# Antibody Fv variants against a putative addiction module antidote protein

The target is a putative addiction module antidote protein from Pseudomonadota, or possibly one domain of it. Its binding site is mostly helical, with a few loop residues, and mixes nonpolar surface with acidic and basic side chains.

Target sequence: MTLYARMEEAPDDAAFIAAALGDIARARGMSQLARDTGLGRESLYKALSGEGNPSFGTILKVIHALGLKLTATPAGPS

Starting Fv: VH: QVQLVQSGAEVKKPGASVKVSCKASGYKFAVFIIHWVRQAPGQGLEWMGYIKPLYGETKYNEKFKGKATMTSDTSASTAYMELSSLRSDDTAVYYCARSILVSPRLDYWGQGTTVTVSS VL: DIVMTQSPSTLSASVGDRVTITCKASQSIEDFLAWYQQKPGKAPKLLISDASILESGVPSRFSGSGSGTEFTLTISSLQPDDFATYFCQQYYDDSLTFGQGTKLEIK

This is the structural model for those sequences.
Amino acid sequence: MTLYARMEEAPDDAAFIAAALGDIARARGMSQLARDTGLGRESLYKALSGEGNPSFGTILKVIHALGLKLTATPAGPS
Amino acid sequence: QVQLVQSGAEVKKPGASVKVSCKASGYKFAVFIIHWVRQAPGQGLEWMGYIKPLYGETKYNEKFKGKATMTSDTSASTAYMELSSLRSDDTAVYYCARSILVSPRLDYWGQGTTVTVSS
Amino acid sequence: DIVMTQSPSTLSASVGDRVTITCKASQSIEDFLAWYQQKPGKAPKLLISDASILESGVPSRFSGSGSGTEFTLTISSLQPDDFATYFCQQYYDDSLTFGQGTKLEIK
């Protein structure tokens, strides 16, 4: 099961989602991410630790810098 | 108040196995990595591998593949490491330590578990 | 595997001294380096991350510097509590490696 599929298993768990984004970020390169987002390393660690309380703006910067899109789909009846 | 509490000291004979536990508290266990680090008497620190409880994913130092098996139980907030086919040179202190997924620096450590292998 | 080499292996010093411990990597690790302090019978304690960032609660007399392949840990004025063994550790890749350690002893 892929990392992205695991995000779908717990879509309302902010800590789970943030940590999973952190795993993607490390795999793609933290130095590049800091440069692309303009965020300090400590700010990124807090945002992506699963224990932080990052702003939505910060999460969007990370998502964009990772080459990901944020989309929304209607929740199904079940 | 982050704590990692490990199981007690073990004395084993060559050929036996041992399972060390590492119980976490004070944080969300599932979203942090648990690493295992060995320190033989009078020696330095040696990284053995990790488990990511979030996915159940493991990575082993090649030296310990086939020797160590790392597992976790998220409902108990506990990580385990089993060492098989023990030899006298497996005598060491074994630490668990945690890191965030995005940066594997080891910010909190268990107290260590002494495993002594003697005939 | 990235080899981390510390020097010196043992350092004798007096309270109040300025001491410097060096760690060299076998390839560039950028600044993905941590320093740990370990006292006899105790688990290591994280002091510095990202080569130069002090962890919360670590006294300001500790400092770290370096990038690429050469790194230093400096204690500006040695205190009795600082006699311990110090380890560097790289986390540039997922196969973490430690230096062999530097034992700091009272002279």

Residues are numbered sequentially along each chain, not by an antibody scheme. All structures and binding changes here are computed, and none is measured in the lab. Each candidate is built on and compared with the baseline, the best design so far.

## Heavy-chain P104Y

Heavy-chain P104Y is predicted to make a better binder. Proline and tyrosine at this CDR-H3 position both pack against target Arg26, so the contacts alone do not explain the gain. A longer side chain may cover the arginine better, or the loop may benefit from losing proline's backbone constraint. The mutation joins the baseline.

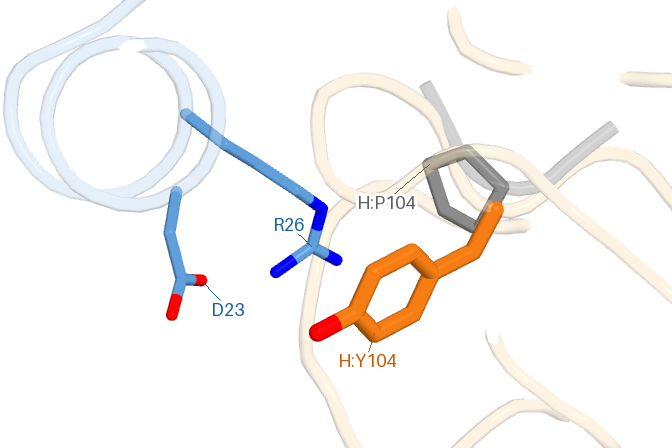
Heavy-chain P104Y, with the old side chain in gray, the new one in orange, and target Asp23 and Arg26 in blue. Throughout, dashed lines are the polar contacts of just the one model drawn; only those that persist from model to model count as bonds in the text.

## Light-chain I53F

Light-chain I53F seems inconsequential for predicted binding. In CDR-L2, isoleucine only grazes target Glu42, whereas phenylalanine rests against it. Heavy-chain Ala30 and Val31 also pick up target Phe16, but the added packing brings no clear benefit, and the baseline keeps isoleucine.

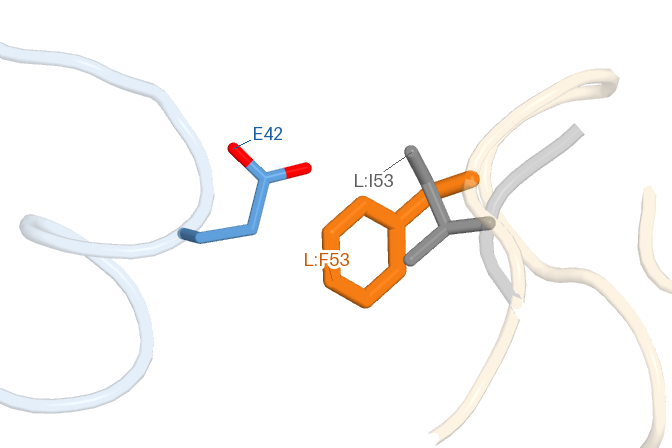
Light-chain I53F beside target Glu42.

## Light-chain F32Y

As far as modelled binding goes, light-chain F32Y is neutral. The CDR-L1 phenylalanine lies against target Met30 and Arg41. Tyrosine keeps the Met30 contact and hydrogen-bonds to that residue's backbone, but gives up Arg41, while heavy-chain Lys28 loses its salt bridge to target Asp13. These changes may cancel out, and the mutation is not kept.

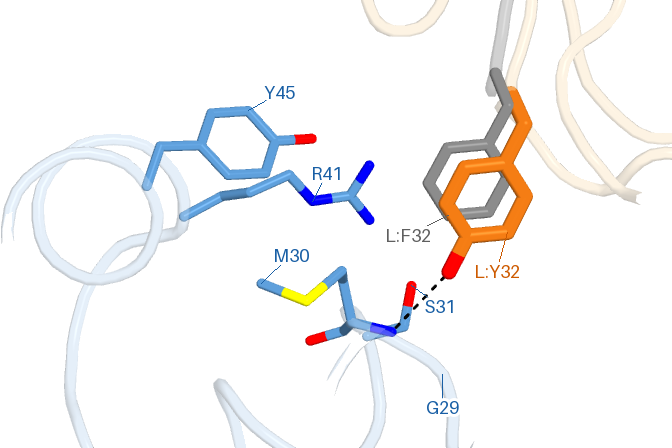
Light-chain F32Y with target Met30, Ser31, Arg41 and Tyr45.

## Heavy-chain V102Y

Compared with the baseline, heavy-chain V102Y produces far looser predicted binding. The CDR-H3 valine nestles among target Gly22, Met30, Tyr45 and Leu48, a largely nonpolar setting. The tyrosine candidate cannot be placed on the target reliably, so its contacts are unknown, though the ring is plausibly too bulky for this spot. Valine stays.

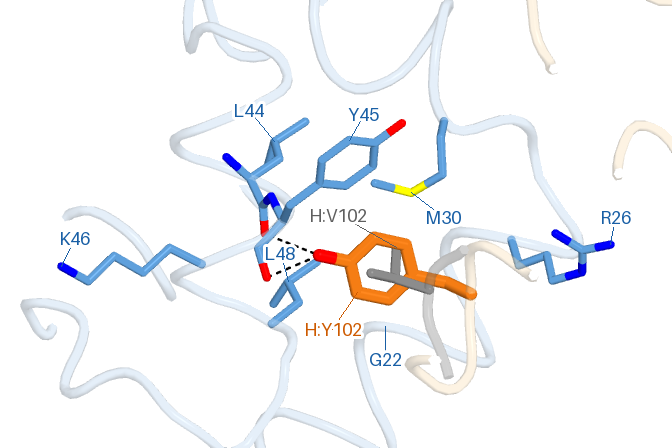
Heavy-chain V102Y with target Gly22, Met30, Tyr45 and Leu48.

## Heavy-chain R105A

Relative to the baseline, heavy-chain R105A leaves the computed association about the same. The CDR-H3 arginine leans on target Tyr45, while alanine makes no lasting contact. That packing appears dispensable here, perhaps because several other binder residues also touch Tyr45. The baseline is unchanged.

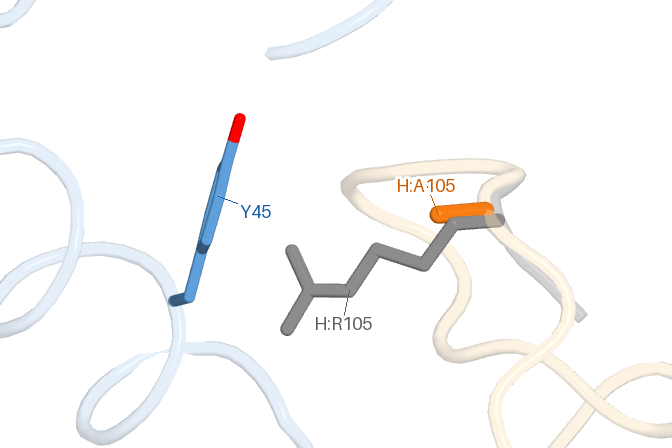
Heavy-chain R105A with target Tyr45.

## Heavy-chain K28T

After heavy-chain K28T, the binder is expected to match the baseline in affinity. The CDR-H1 lysine forms a salt bridge with target Asp13, touches Ala15 and hydrogen-bonds through its backbone to Glu51. Threonine retains only the backbone bond but adds another hydrogen bond to Glu51. Nearby, heavy-chain Val31 trades target Ala15 for Phe16, which heavy-chain Ala30 also reaches. The exchange looks even, and lysine stays.

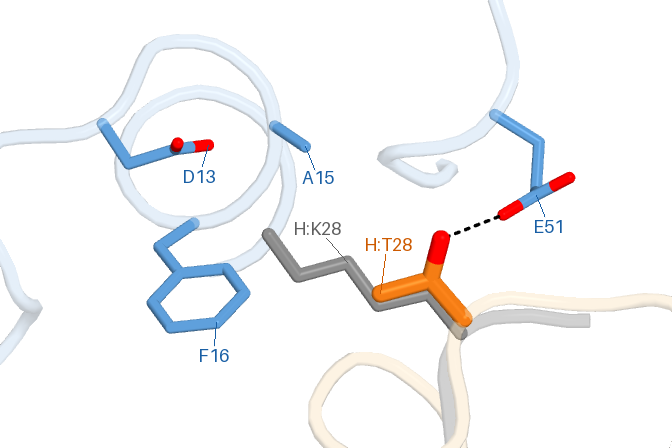
Heavy-chain K28T with target Asp13, Ala15, Phe16 and Glu51.

## Heavy-chain L101M and light-chain E55R

Heavy-chain L101M with light-chain E55R probably makes a better binder, according to the prediction. In CDR-H3, methionine lies against target Ala19 and Asp23, just as leucine does. In CDR-L2, a glutamate with no stable target contact becomes an arginine that forms a salt bridge with target Glu42.

Light-chain Ile53 now also meets target Glu42, and heavy-chain Ala30 and Val31 reach target Phe16. Heavy-chain Val31 leaves target Ala15, and heavy-chain Tyr55 loses its hydrogen bond to target Asp23. The new charge pairing is a plausible source of the gain, but neither mutation is tested alone, so neither can take the credit. Both are carried forward.

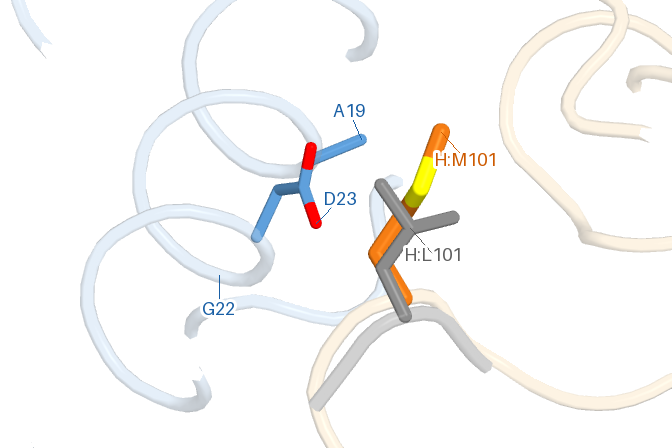
Heavy-chain L101M with target Ala19, Gly22 and Asp23.

## Heavy-chain S103L

Placed in the baseline, heavy-chain S103L appears unfavorable to predicted binding. Serine and leucine both touch target Tyr45 from CDR-H3. With leucine, however, heavy-chain Ile100 and Arg105 lose that tyrosine and light-chain Phe32 loses target Arg41, although heavy-chain Val31 regains target Ala15. The larger side chain probably pushes its neighbors off the target. Serine is retained.

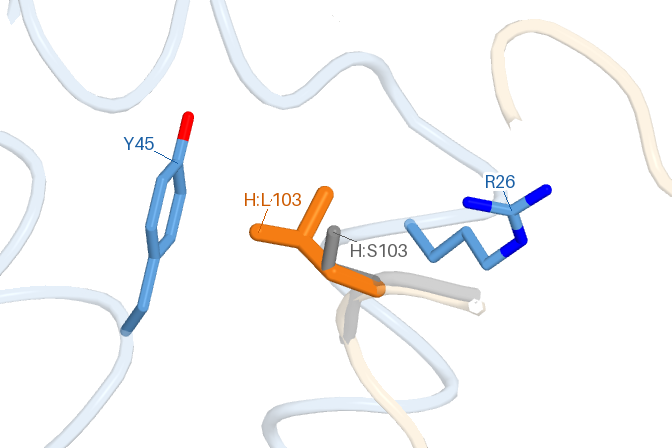
Heavy-chain S103L with target Arg26 and Tyr45.

## Heavy-chain Y27Q

For computed binding, heavy-chain Y27Q is neutral. The CDR-H1 tyrosine just brushes target Glu51, and glutamine has no persistent contact. Heavy-chain Leu54 gains target Pro11, while heavy-chain Phe32 and light-chain Ile53 come away from target Glu51 and Glu42, respectively. The position seems peripheral, and the mutation is set aside.

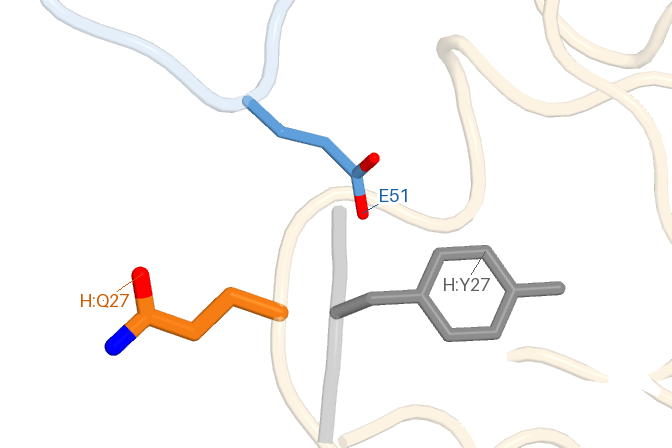
Heavy-chain Y27Q with target Glu51.

## Light-chain Y91L

Light-chain Y91L produces tighter modelled binding than the baseline. Either residue at this CDR-L3 position hydrogen-bonds to target Arg26 through its backbone, and the only new contact is between heavy-chain Val31 and target Ala15. The contacts offer little explanation; leucine may act indirectly, by changing how the binder's loops pack together. This candidate becomes the baseline.

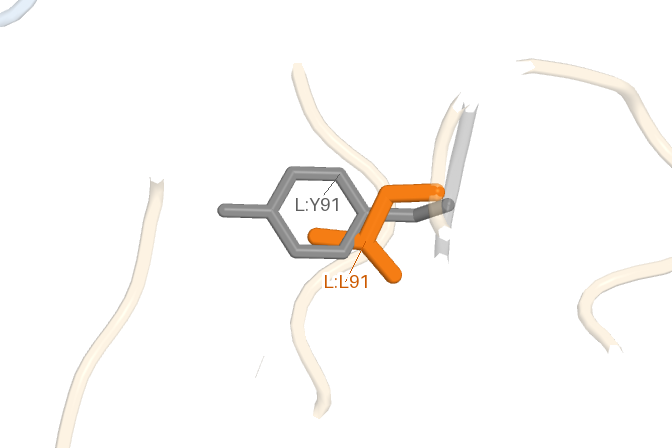
Light-chain Y91L, with no target residue near enough to be drawn.

## Heavy-chain V102Y on the updated baseline

Relative to the updated baseline, heavy-chain V102Y weakens the predicted association. This time the tyrosine can be placed. It keeps valine's partners, adds target Ala25, Arg26 and Leu33, and forms hydrogen bonds with Arg26 and the Met30 backbone. Heavy-chain Tyr55 recovers its bond to target Asp23, but light-chain Leu91 loses its bond to target Arg26. More contacts need not mean a better fit, and the ring may simply crowd the site. Valine again stays.

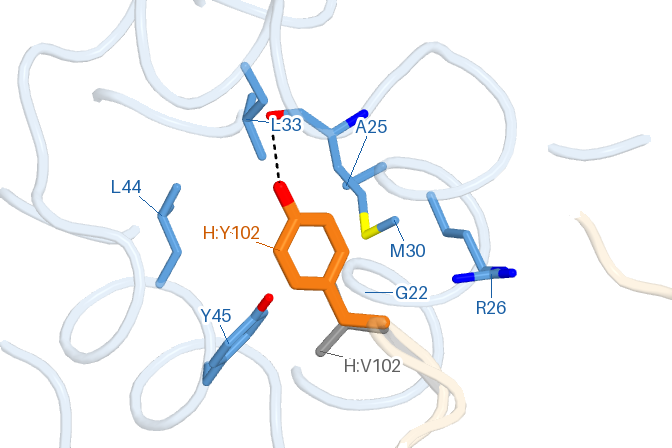
Heavy-chain V102Y with target Gly22, Ala25, Arg26, Met30, Leu33 and Tyr45.

## Heavy-chain Y104E

After heavy-chain Y104E, predicted affinity is on a par with the baseline. Glutamate still packs against target Arg26 and adds a salt bridge to it. That arginine, however, loses its hydrogen bond with the light-chain Asp93 backbone and its salt bridge with light-chain Asp94, so it seems merely to change partners. The tie also suggests that the earlier gain over proline does not require an aromatic ring. Tyrosine is retained.

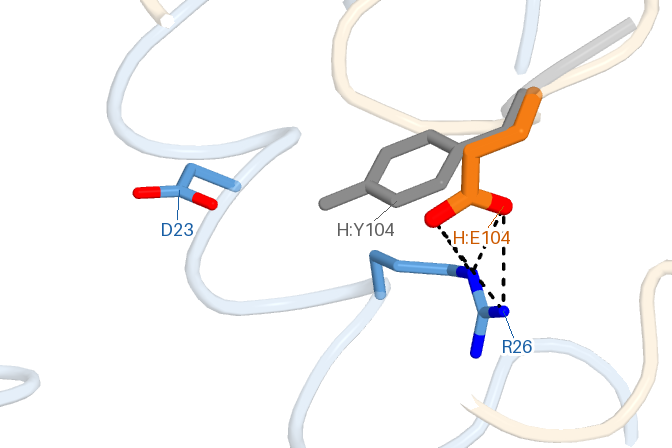
Heavy-chain Y104E with target Asp23 and Arg26.

## Heavy-chain V102P

Heavy-chain V102P is predicted to be a neutral change. Proline meets the same target residues as valine: Gly22, Met30, Tyr45 and Leu48. Elsewhere in the heavy chain, Tyr55 bonds to target Asp23 and Met101 reaches target Gly22, while Ala30 and Val31 lose target Phe16. Together with the tyrosine results, this suggests a site suited to compact nonpolar residues. The baseline keeps valine.

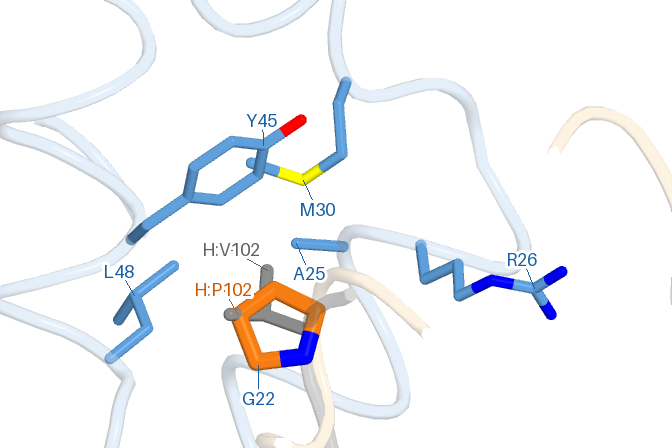
Heavy-chain V102P with target Gly22, Met30, Tyr45 and Leu48.

## Light-chain D93E

Light-chain D93E seems to make no difference to computed binding. Both acidic residues hydrogen-bond to target Arg26 through the CDR-L3 backbone, which probably explains why a slightly longer side chain matters so little. Aspartate stays.

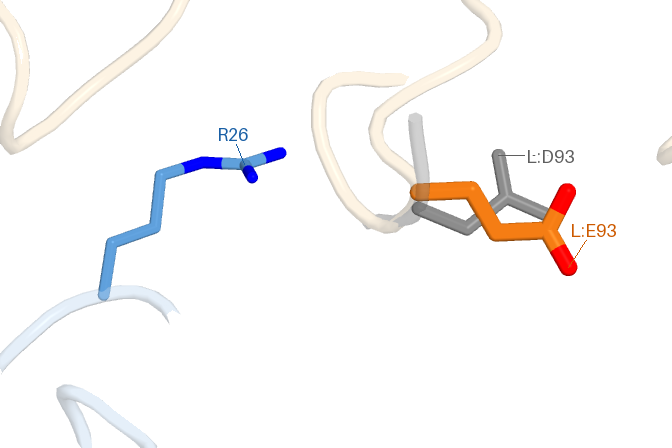
Light-chain D93E with target Arg26.

## Heavy-chain Y27F

In terms of predicted binding, heavy-chain Y27F is neutral. With or without its hydroxyl, the ring only skims target Glu51. As with glutamine, the result fits a position that contributes little, and the baseline is unchanged.

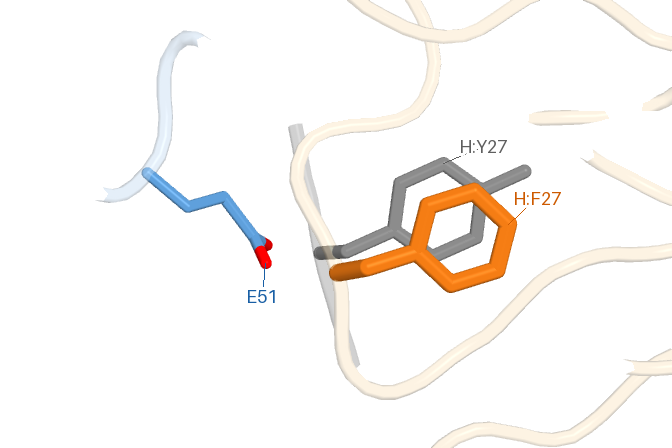
Heavy-chain Y27F with target Glu51.

## Heavy-chain P104Y and L101M with light-chain E55R and Y91L

The best design overall carries these four mutations. It is predicted to bind far better than the starting Fv, and its interface is modelled with confidence.

Final Fv: VH: QVQLVQSGAEVKKPGASVKVSCKASGYKFAVFIIHWVRQAPGQGLEWMGYIKPLYGETKYNEKFKGKATMTSDTSASTAYMELSSLRSDDTAVYYCARSIMVSYRLDYWGQGTTVTVSS VL: DIVMTQSPSTLSASVGDRVTITCKASQSIEDFLAWYQQKPGKAPKLLISDASILRSGVPSRFSGSGSGTEFTLTISSLQPDDFATYFCQQLYDDSLTFGQGTKLEIK

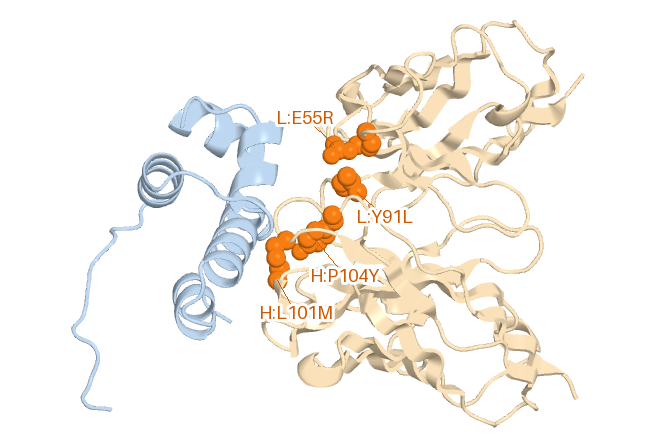
The whole final complex, with the target in pale blue, the binder in pale orange, and side chains that differ from the start as orange spheres.

## What this target wants from a binder

The predictions favor an interface centered on CDR-H3. Heavy-chain position 102 suits a compact nonpolar residue, valine or proline, against target Gly22, Met30, Tyr45 and Leu48. At heavy-chain 103, beside target Tyr45, small serine is preferred to leucine. At heavy-chain 104, facing target Arg26, tyrosine outranks proline and glutamate does about as well as tyrosine.

Around this core, the favored model pairs opposite charges: light-chain Asp94 with target Arg26, light-chain Asp31 and Asp50 with target Arg41, and heavy-chain Lys52 with target Asp23, though none of these positions is varied. Light-chain Arg55, opposite target Glu42, is supported only in combination with heavy-chain Met101. Leucine is preferred to tyrosine at light-chain 91, where the backbone holds target Arg26.

The predictions argue against bulky side chains at heavy-chain 102 and 103, even where bulk adds contacts. They show little to gain or lose from the mutations tried at heavy-chain 27, 28 and 105 or light-chain 32, 53 and 93.